The starting design is a nanobody that sits against helices and strands of a bacterial SET domain-containing protein-lysine N-methyltransferase, touching it with all three CDR loops and part of the framework.

Target: MALIVKKSQLPNAGKGLYTSTPIKKGAQVIEYLGEIINWKEYEKRVLENKDGYLFFINNKICIDAFPTPQHKARYANDAAGLSRVKGLKNNCDYEIVGKKCFIVSRRDIEAGEEIFVNYTKEYWDCVRYNIKHGFNKK

Starting nanobody: QVQLQESGGGLVQAGGSLRLSCTTSGFTFPPNLVSWFRQAPGEEREFVGRILPLFGDTRYADSVKGRFTISRDNAKNTFYLQMNSLKTEDTAVYYCAAADGIPLKLYWGQGTQVTVSS

Backbone model:
């Protein structure tokens, strides 16, 4: 499965993730790879405002894709977030399997489509809450 | 709608105790991370402690270890920071922060002032 990082179809979203081949419904599109960190390191990254690419795994570890731009999963955008385009909808979800996180397709995806993953309602509620209450800093 | 509110701050003499509360409501799922941070005037925010509620795991900054304890109400909407043997260096605004999702994003409370007088 060949995945390509290039400019997203969403305005002001920077890079996006695209597939060059068809993807069947339910396929594991890509593993969300990053640096494996413990919770002490998580706390440090929160204080440094470097917490935009962190995933909860278990009571010992998180995955952080902030320092690993060579891994492609971090470039998948949410089509239902703050930046939206008519006709573009999420086609994938995150799935935790053991100690790993995957992007998994909701439907058949044609070659050339951008991969859009649902960050969840909880994520966007949090973003909007923090903006409203003045905690959207650097 | 999510609400995250600290309470229990105030003025206390050194050596005294305070119990802060963080009330969490409106979450679709119970928080999987609750953290306390603090910020003194003119200083950067620093970590105080956190709990992973599903596991009961806690961790504290070295500066407060043995003096501060995080716990939760079994009704599961309130988390506490018990602060004992307070020092003037503990004077700060204390923030509760919580996450309830797998992509980790912290909701931040508005903060509560703790002032420790000598």
């Amino acid at each position: 499965m060949a995945l390509i990082v290039k400019k997203s179809q969403l305005p002001n979203a920077g890079k996006g993730l695209y597939t060059s081949t068809p993807i069947k419904k339910g396929a594991q599109v890509i593993e969300y790879l990053g640096e494996i960190i413990n919770w002490k390191e998580y706390e440090k990254r929160v204080l440094e405002n470097k917490d935009g690419y962190l995933f909860f795994i278990n009571n010992k570890i998180c995955i952080d894709a902030f320092p690993t731009p060579q891994h492609k999963a971090r470039y998948a955008n949410d089509a239902a977030g703050l930046s939206r385009v008519k006709g573009l909808k999420n086609n994938c979800d995150y799935e935790i399997v053991g100690k790993k996180c995957f992007i998994v397709s909701r439907r058949d995806i044609e070659a050339g489509e951008e991969i859009f993953v649902n960050y969840t309602k909880e994520y966007w509620d949090c973003v909007r809450y923090n903006i409203k209450h003045g905690f959207n800093k650097k | 709608q999510v609400q995250l509110q600290e309470s229990g701050g105030g003025l206390v003499q050194a050596g005294g105790s305070l119990r802060l509360s963080c009330t969490t409501s409106g979450f679709t799922f119970p928080p999987n991370l609750v953290s306390w941070f603090r910020q003194a005037p003119g200083e950067e925010r620093e970590f105080v402690g956190r709990i992973l509620p599903l596991f009961g795991d806690t961790r504290y900054a070295d500066s407060v270890k043995g003096r501060f304890t995080i716990s939760r109400d079994n009704a599961k909407n309130t988390f506490y920071l018990q602060m004992n043997s307070l020092k003037t260096e503990d004077t700060a605004v204390y923030y509760c922060a919580a996450a309830d999702g797998i992509p980790l994003k912290l909701y931040w409370g508005q903060g509560t002032q703790v002032t420790v007088s000598s």

Numbering runs sequentially along each chain, without an antibody scheme. The binder's CDR3 pairs its backbone with the target strand from L54 to F56, while CDR2 lies by target W39, E43 and N59. All structures and effects on binding are computed rather than measured. Each trial makes substitutions in the parent, the best nanobody so far.

## Trial 1: L104R/Y107T

Q: Binder L104 nestles among target W39, Y42, L54, F55 and F56, while binder Y107 lies along target D125, C126 and Y129. What does L104R/Y107T do?

A: It is far inferior by the score, and the complex cannot be modelled reliably. Burying a charge among hydrophobic residues is a plausible cause, though the substitutions are not separated.

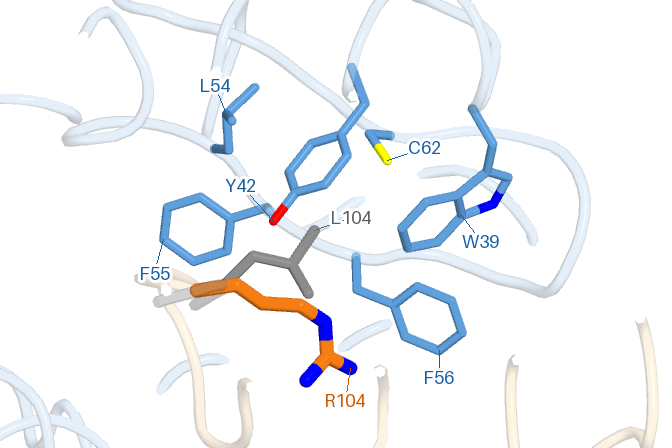
L104R, with the old side chain gray, the new one orange, and target residues including W39, Y42 and F56 blue. Dashes in these pictures mark polar contacts in a single prediction; some don't hold up in repeat predictions, and the text doesn't count them.

## Trial 2: L52I/D100P/P103R

Q: Binder L52 touches target W39 and N59, D100 meets target E122, and P103 rests on target F55, Y94 and Y123. How does L52I/D100P/P103R fare?

A: It is predicted to strengthen binding and becomes the parent. R103 hydrogen-bonds to target Y94 and the G52 backbone and reaches Y119. I52 adds target F56, and P100 stays against E122. Arginine's reach probably helps, but all three changes may contribute.

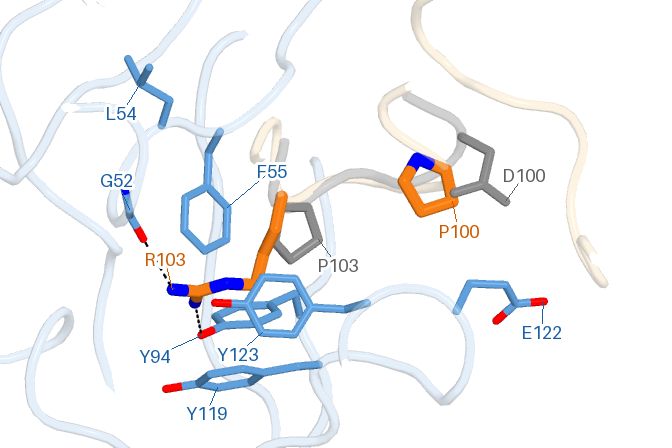
P103R and D100P with target G52, F55, Y94, Y119, E122 and Y123.

## Trial 3: L33A/I52L/K105R

Q: Binder L33 touches target W39 and Y42, I52 meets target W39, F56 and N59, and K105 forms a salt bridge with target D51. What follows from L33A/I52L/K105R?

A: The variant is inferior by the score. A33 loses Y42, L52 loses F56, and R105 lacks the salt bridge despite keeping the charge. Any of these losses could matter.

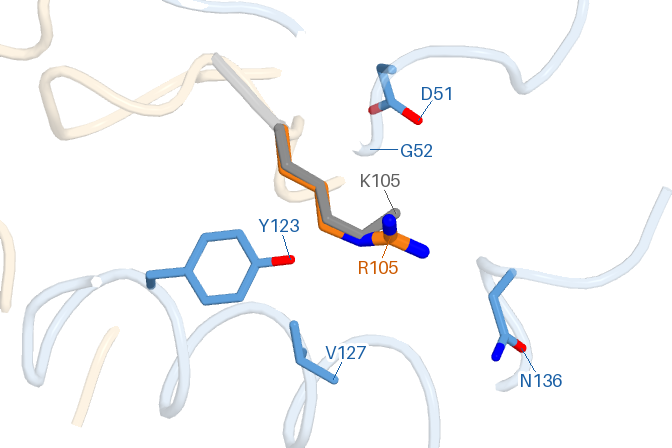
K105R with target D51, Y123, V127 and N136.

## Trial 4: F29N/R59T

Q: Binder F29 only grazes target E122, while R59 lies against target K40 and pairs with E43. Does F29N/R59T make a difference?

A: The score is about level, and the parent stays. Neither new residue holds a lasting contact, so the old ones seem dispensable, perhaps because binder R50 also pairs with E43.

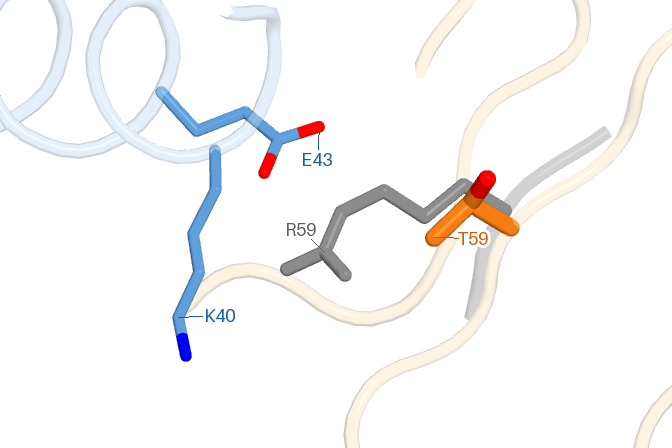
R59T with target K40 and E43.

## Trial 5: Y107M

Q: Binder Y107 lies on a target helix at D125, C126 and Y129. What happens when Y107M replaces the ring with a flexible chain?

A: The design is superior by the score, and M107 is carried forward. It keeps C126 and Y129, while the backbone of binder W108 gains a hydrogen bond to target N130. Methionine may let this stretch settle more closely against the helix.

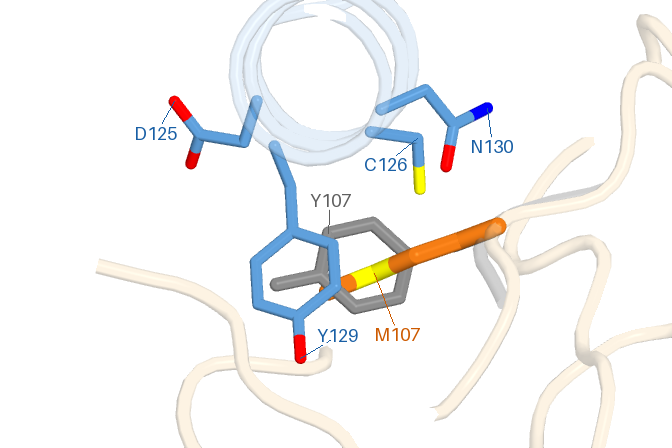
Y107M with target D125, C126, Y129 and N130.

## Trial 6: L104Y

Q: Binder L104 fills a pocket formed by target W39, Y42, L54, F55, F56 and C62. How does L104Y suit this largely aromatic site?

A: It is predicted to weaken binding greatly. Tyrosine keeps the backbone bond to L54 but loses F55, C62 and the hydrogen bond to Y42. Some CDR2 contacts also go, suggesting that the ring is too bulky to seat properly.

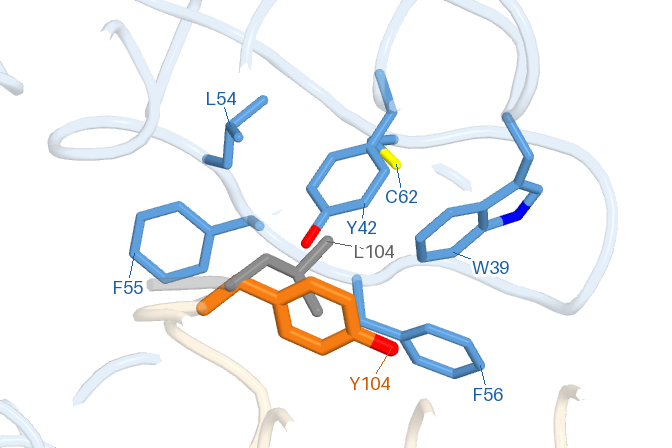
L104Y with target W39, Y42, L54, F55, F56 and C62.

## Trial 7: G101I/L104Y/K105F

Q: Binder G101 brushes target F56, L104 occupies its pocket, and K105 pairs with target D51. What comes of G101I/L104Y/K105F?

A: By the score, it is far inferior. I101 finds no stable partner, Y104 retains only target Y42 and L54, and F105 trades the salt bridge for more packing along the target helix. Given the previous trial, tyrosine could account for much of the drop.

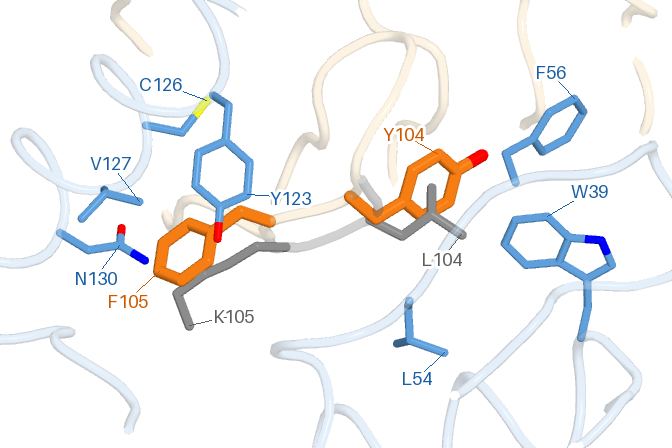
L104Y and K105F with target W39, L54, F56, Y123, C126 and V127.

## Trial 8: R103N

Q: Binder R103 lies among target F55, Y94, Y119 and Y123, hydrogen-bonding to Y94 and G52. What is the effect of R103N, shorter but still polar?

A: The substitution is predicted to weaken binding sharply. Asparagine touches only F55 and Y123, and is apparently too short to reach either hydrogen-bond partner.

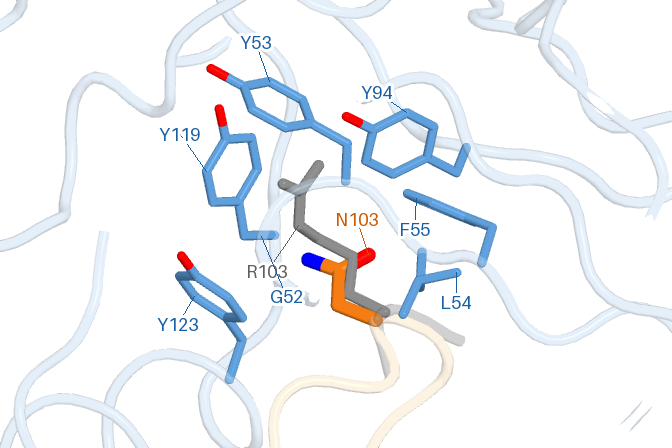
R103N with target G52, F55, Y94, Y119 and Y123.

## Trial 9: R103L

Q: What if R103L instead offers those same target rings a hydrophobic side chain?

A: Leucine is inferior to the parent by the score, though less severely than asparagine. It preserves contact with F55, Y94, Y119 and Y123 but makes neither hydrogen bond. Packing seems to supply only part of arginine's value.

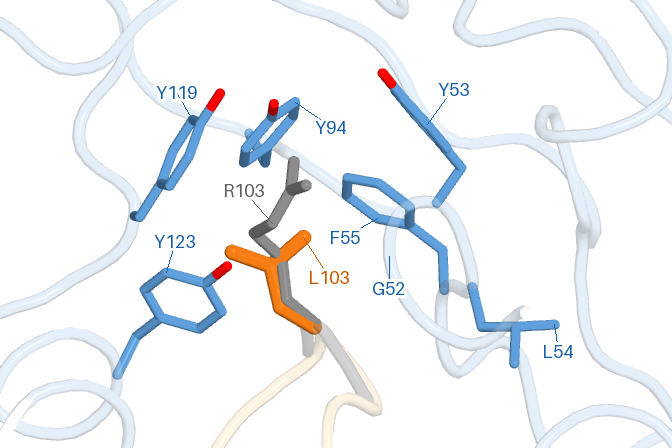
R103L with target G52, F55, Y94, Y119 and Y123.

## Trial 10: I102L/K105R/M107Y

Q: Binder I102 touches target F55, Y94 and I96, K105 pairs with target D51, and M107 rests on target C126 and Y129. Where does I102L/K105R/M107Y lead?

A: The combination is predicted to weaken binding. L102 shifts its packing from target Y94 to F56, and R105 exchanges the salt bridge for a hydrogen bond to target N136. Y107 keeps methionine's partners but reverses an earlier gain, which probably explains part of the loss.

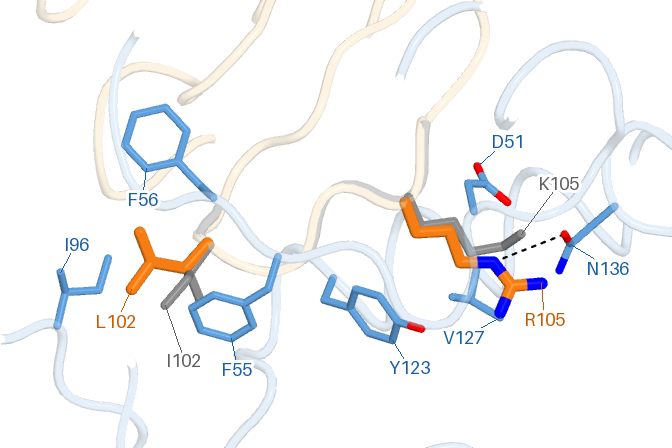
I102L and K105R with target D51, F55, F56, I96 and N136.

## Trial 11: I52V/I102M/R103F

Q: Binder I52 spans target W39, F56 and N59, I102 reaches target Y94 and I96, and R103 bonds to target G52 and Y94. How does I52V/I102M/R103F compare?

A: It comes out inferior by the score. V52 keeps only F56, M102 loses Y94 and I96, and F103 meets the target's rings without arginine's hydrogen bonds. The cost may be spread across all three.

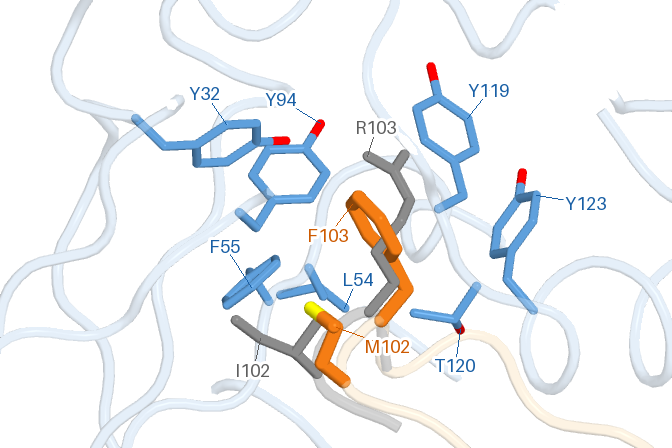
R103F and I102M with target F55, Y94, Y119 and Y123.

## Trial 12: F55H

Q: The binder's own F55, in CDR2, covers target F56, N58 and N59. What does F55H change?

A: Predicted binding is essentially unchanged, and the parent is kept. Histidine touches only N59, while new framework contacts appear with target Y129 and F135. These may compensate, or the lost packing may matter little.

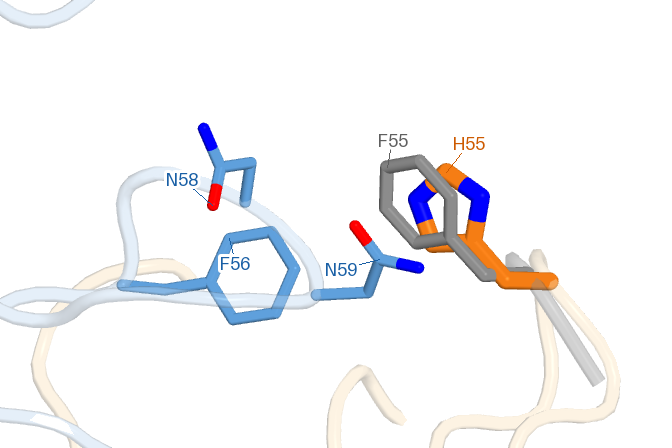
Binder F55H with target F56, N58 and N59.

## Trial 13: L104P

Q: Besides filling its pocket, binder L104 hydrogen-bonds through its backbone to target L54 and Y42. What happens with L104P?

A: The result is far inferior by the score. Both bonds disappear, along with contact to target W39 and C62. Proline has no backbone NH and little reach, so it probably spoils both strand pairing and pocket filling.

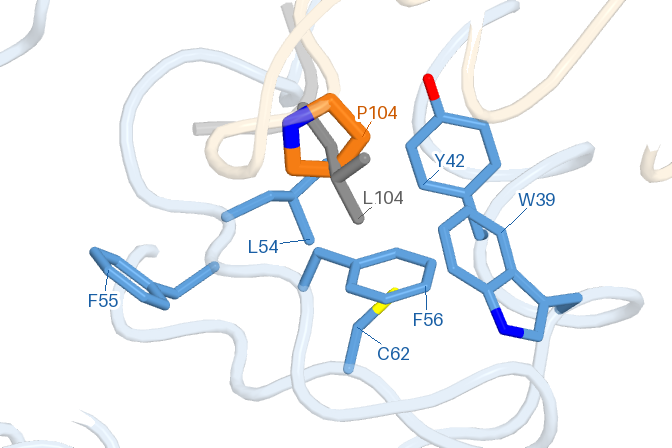
L104P with target W39, Y42, L54, F55, F56 and C62.

## Trial 14: I52L/I102P/M107Y

Q: Binder I52 reaches target F56, I102 meets target F55, Y94 and I96, and M107 lies on the target helix. What about I52L/I102P/M107Y?

A: Together they are predicted to weaken binding. L52 loses F56, and P102 loses Y94 and I96 while keeping its backbone bond to target F56. Y107 adds target D125, but both its return and the thinner packing are likely costs.

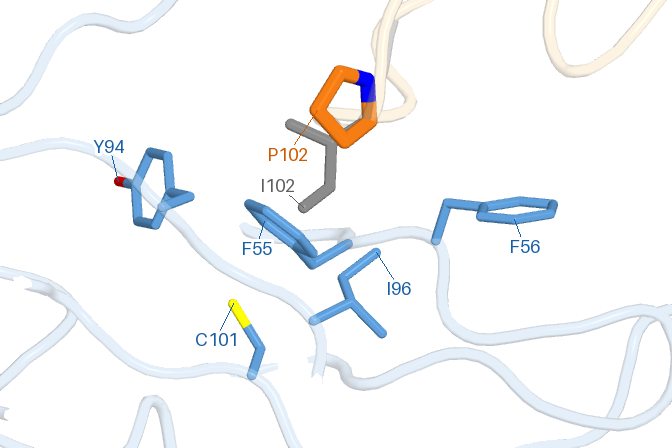
I102P with target F55, F56, Y94 and I96.

## Trial 15: R59K/R103M

Q: Binder R59 pairs with target E43, and R103 extends past the target's rings to G52. How does R59K/R103M do?

A: This pair is inferior by the score. K59 makes no persistent contact, and M103 keeps target F55, Y119 and Y123 but loses Y94 and G52. Since replacing R59 is tolerated in trial 4, position 103 is the likelier cause.

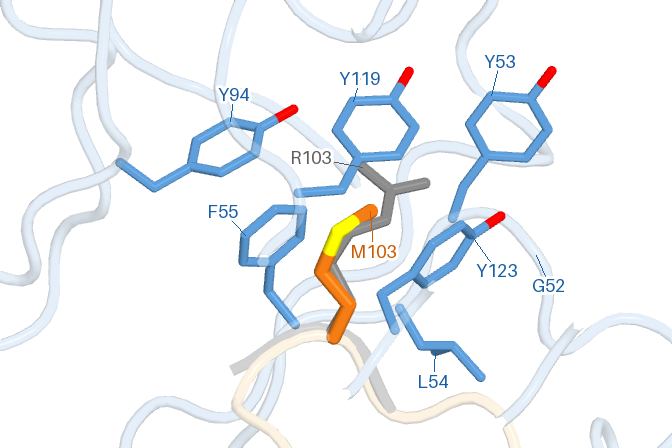
R103M with target G52, F55, Y94, Y119 and Y123.

## Trial 16: R103V

Q: R103V puts a compact, branched side chain where arginine meets target G52, F55, Y94, Y119 and Y123. What results?

A: Valine is predicted to weaken binding greatly. Like asparagine, it touches only F55 and Y123, suggesting that short reach is costly here whatever the polarity.

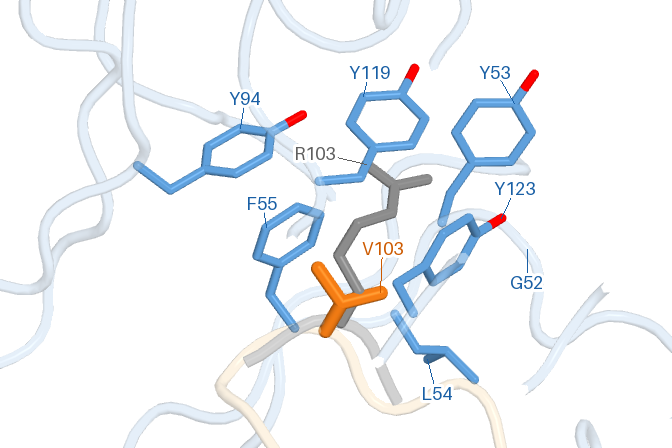
R103V with target G52, F55, Y94, Y119 and Y123.

## Trial 17: N32F/R103V

Q: Binder N32 rests against target F56, and R103 sits among the target's rings. What does N32F/R103V yield?

A: It is far inferior to the parent by the score. F32 still touches just F56, and V103 again loses target G52, Y94 and Y119. The added ring evidently does not make up for valine.

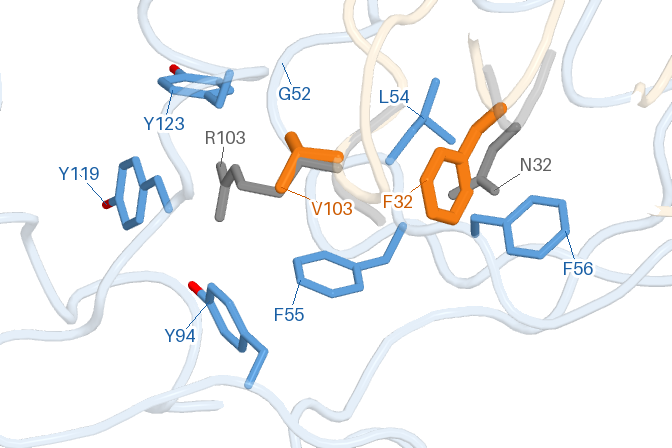
R103V and N32F with target F55, F56, Y94, Y119 and Y123.

## Trial 18: N32S/F55Y

Q: Binder N32 touches target F56, and binder F55 covers target F56, N58 and N59. What is the effect of N32S/F55Y?

A: The pair is predicted to strengthen binding and is kept. S32 only skims F56, and Y55 has the same partners as before, so local contacts do not explain the gain. Elsewhere, the backbone of binder V2 bonds to target D125 and binder Y95 meets target F135, perhaps reflecting a small shift in seating.

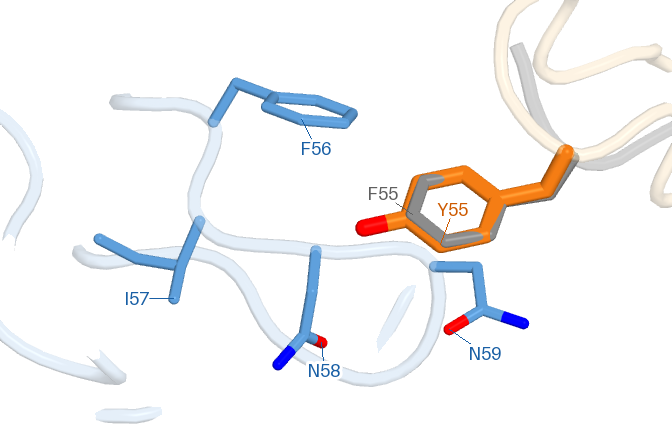
Binder F55Y with target F56, I57, N58 and N59.

## What the predictions favor

The best design comes from trial 18. It carries N32S/L52I/F55Y/D100P/P103R/Y107M and is far superior to the start by the score, with a confidently modelled interface.

Final nanobody: QVQLQESGGGLVQAGGSLRLSCTTSGFTFPPSLVSWFRQAPGEEREFVGRIIPLYGDTRYADSVKGRFTISRDNAKNTFYLQMNSLKTEDTAVYYCAAAPGIRLKLMWGQGTQVTVSS

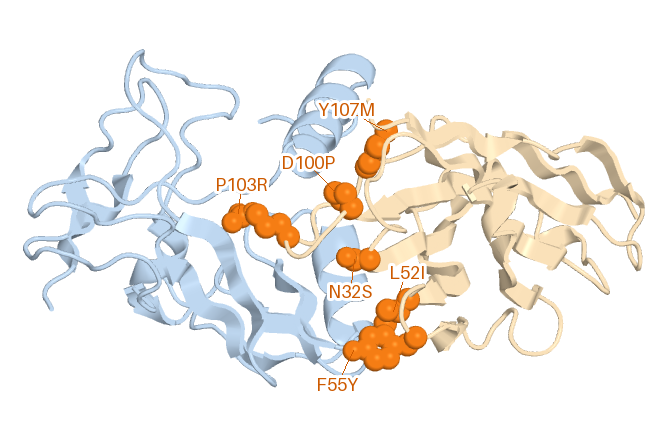
The final complex, with the target pale blue, the binder pale orange and side chains changed from the start as orange spheres.

The predictions favor a binder whose CDR3 pairs with the target's L54 to F56 strand and fills the spaces beside it. Leucine suits the hydrophobic pocket at binder position 104. At 103, arginine is preferred, apparently because it both lies along the target's rings and hydrogen-bonds to target G52 and Y94. Methionine is favored over tyrosine at 107.

With less certainty, since they are tested only in combination, the predictions favor isoleucine at binder positions 52 and 102, lysine at 105 facing target D51, and serine at 32 together with tyrosine at 55. Binder positions 29 and 59 appear tolerant. The main things to avoid are short side chains at 103 and tyrosine, proline or probably a charged residue at 104.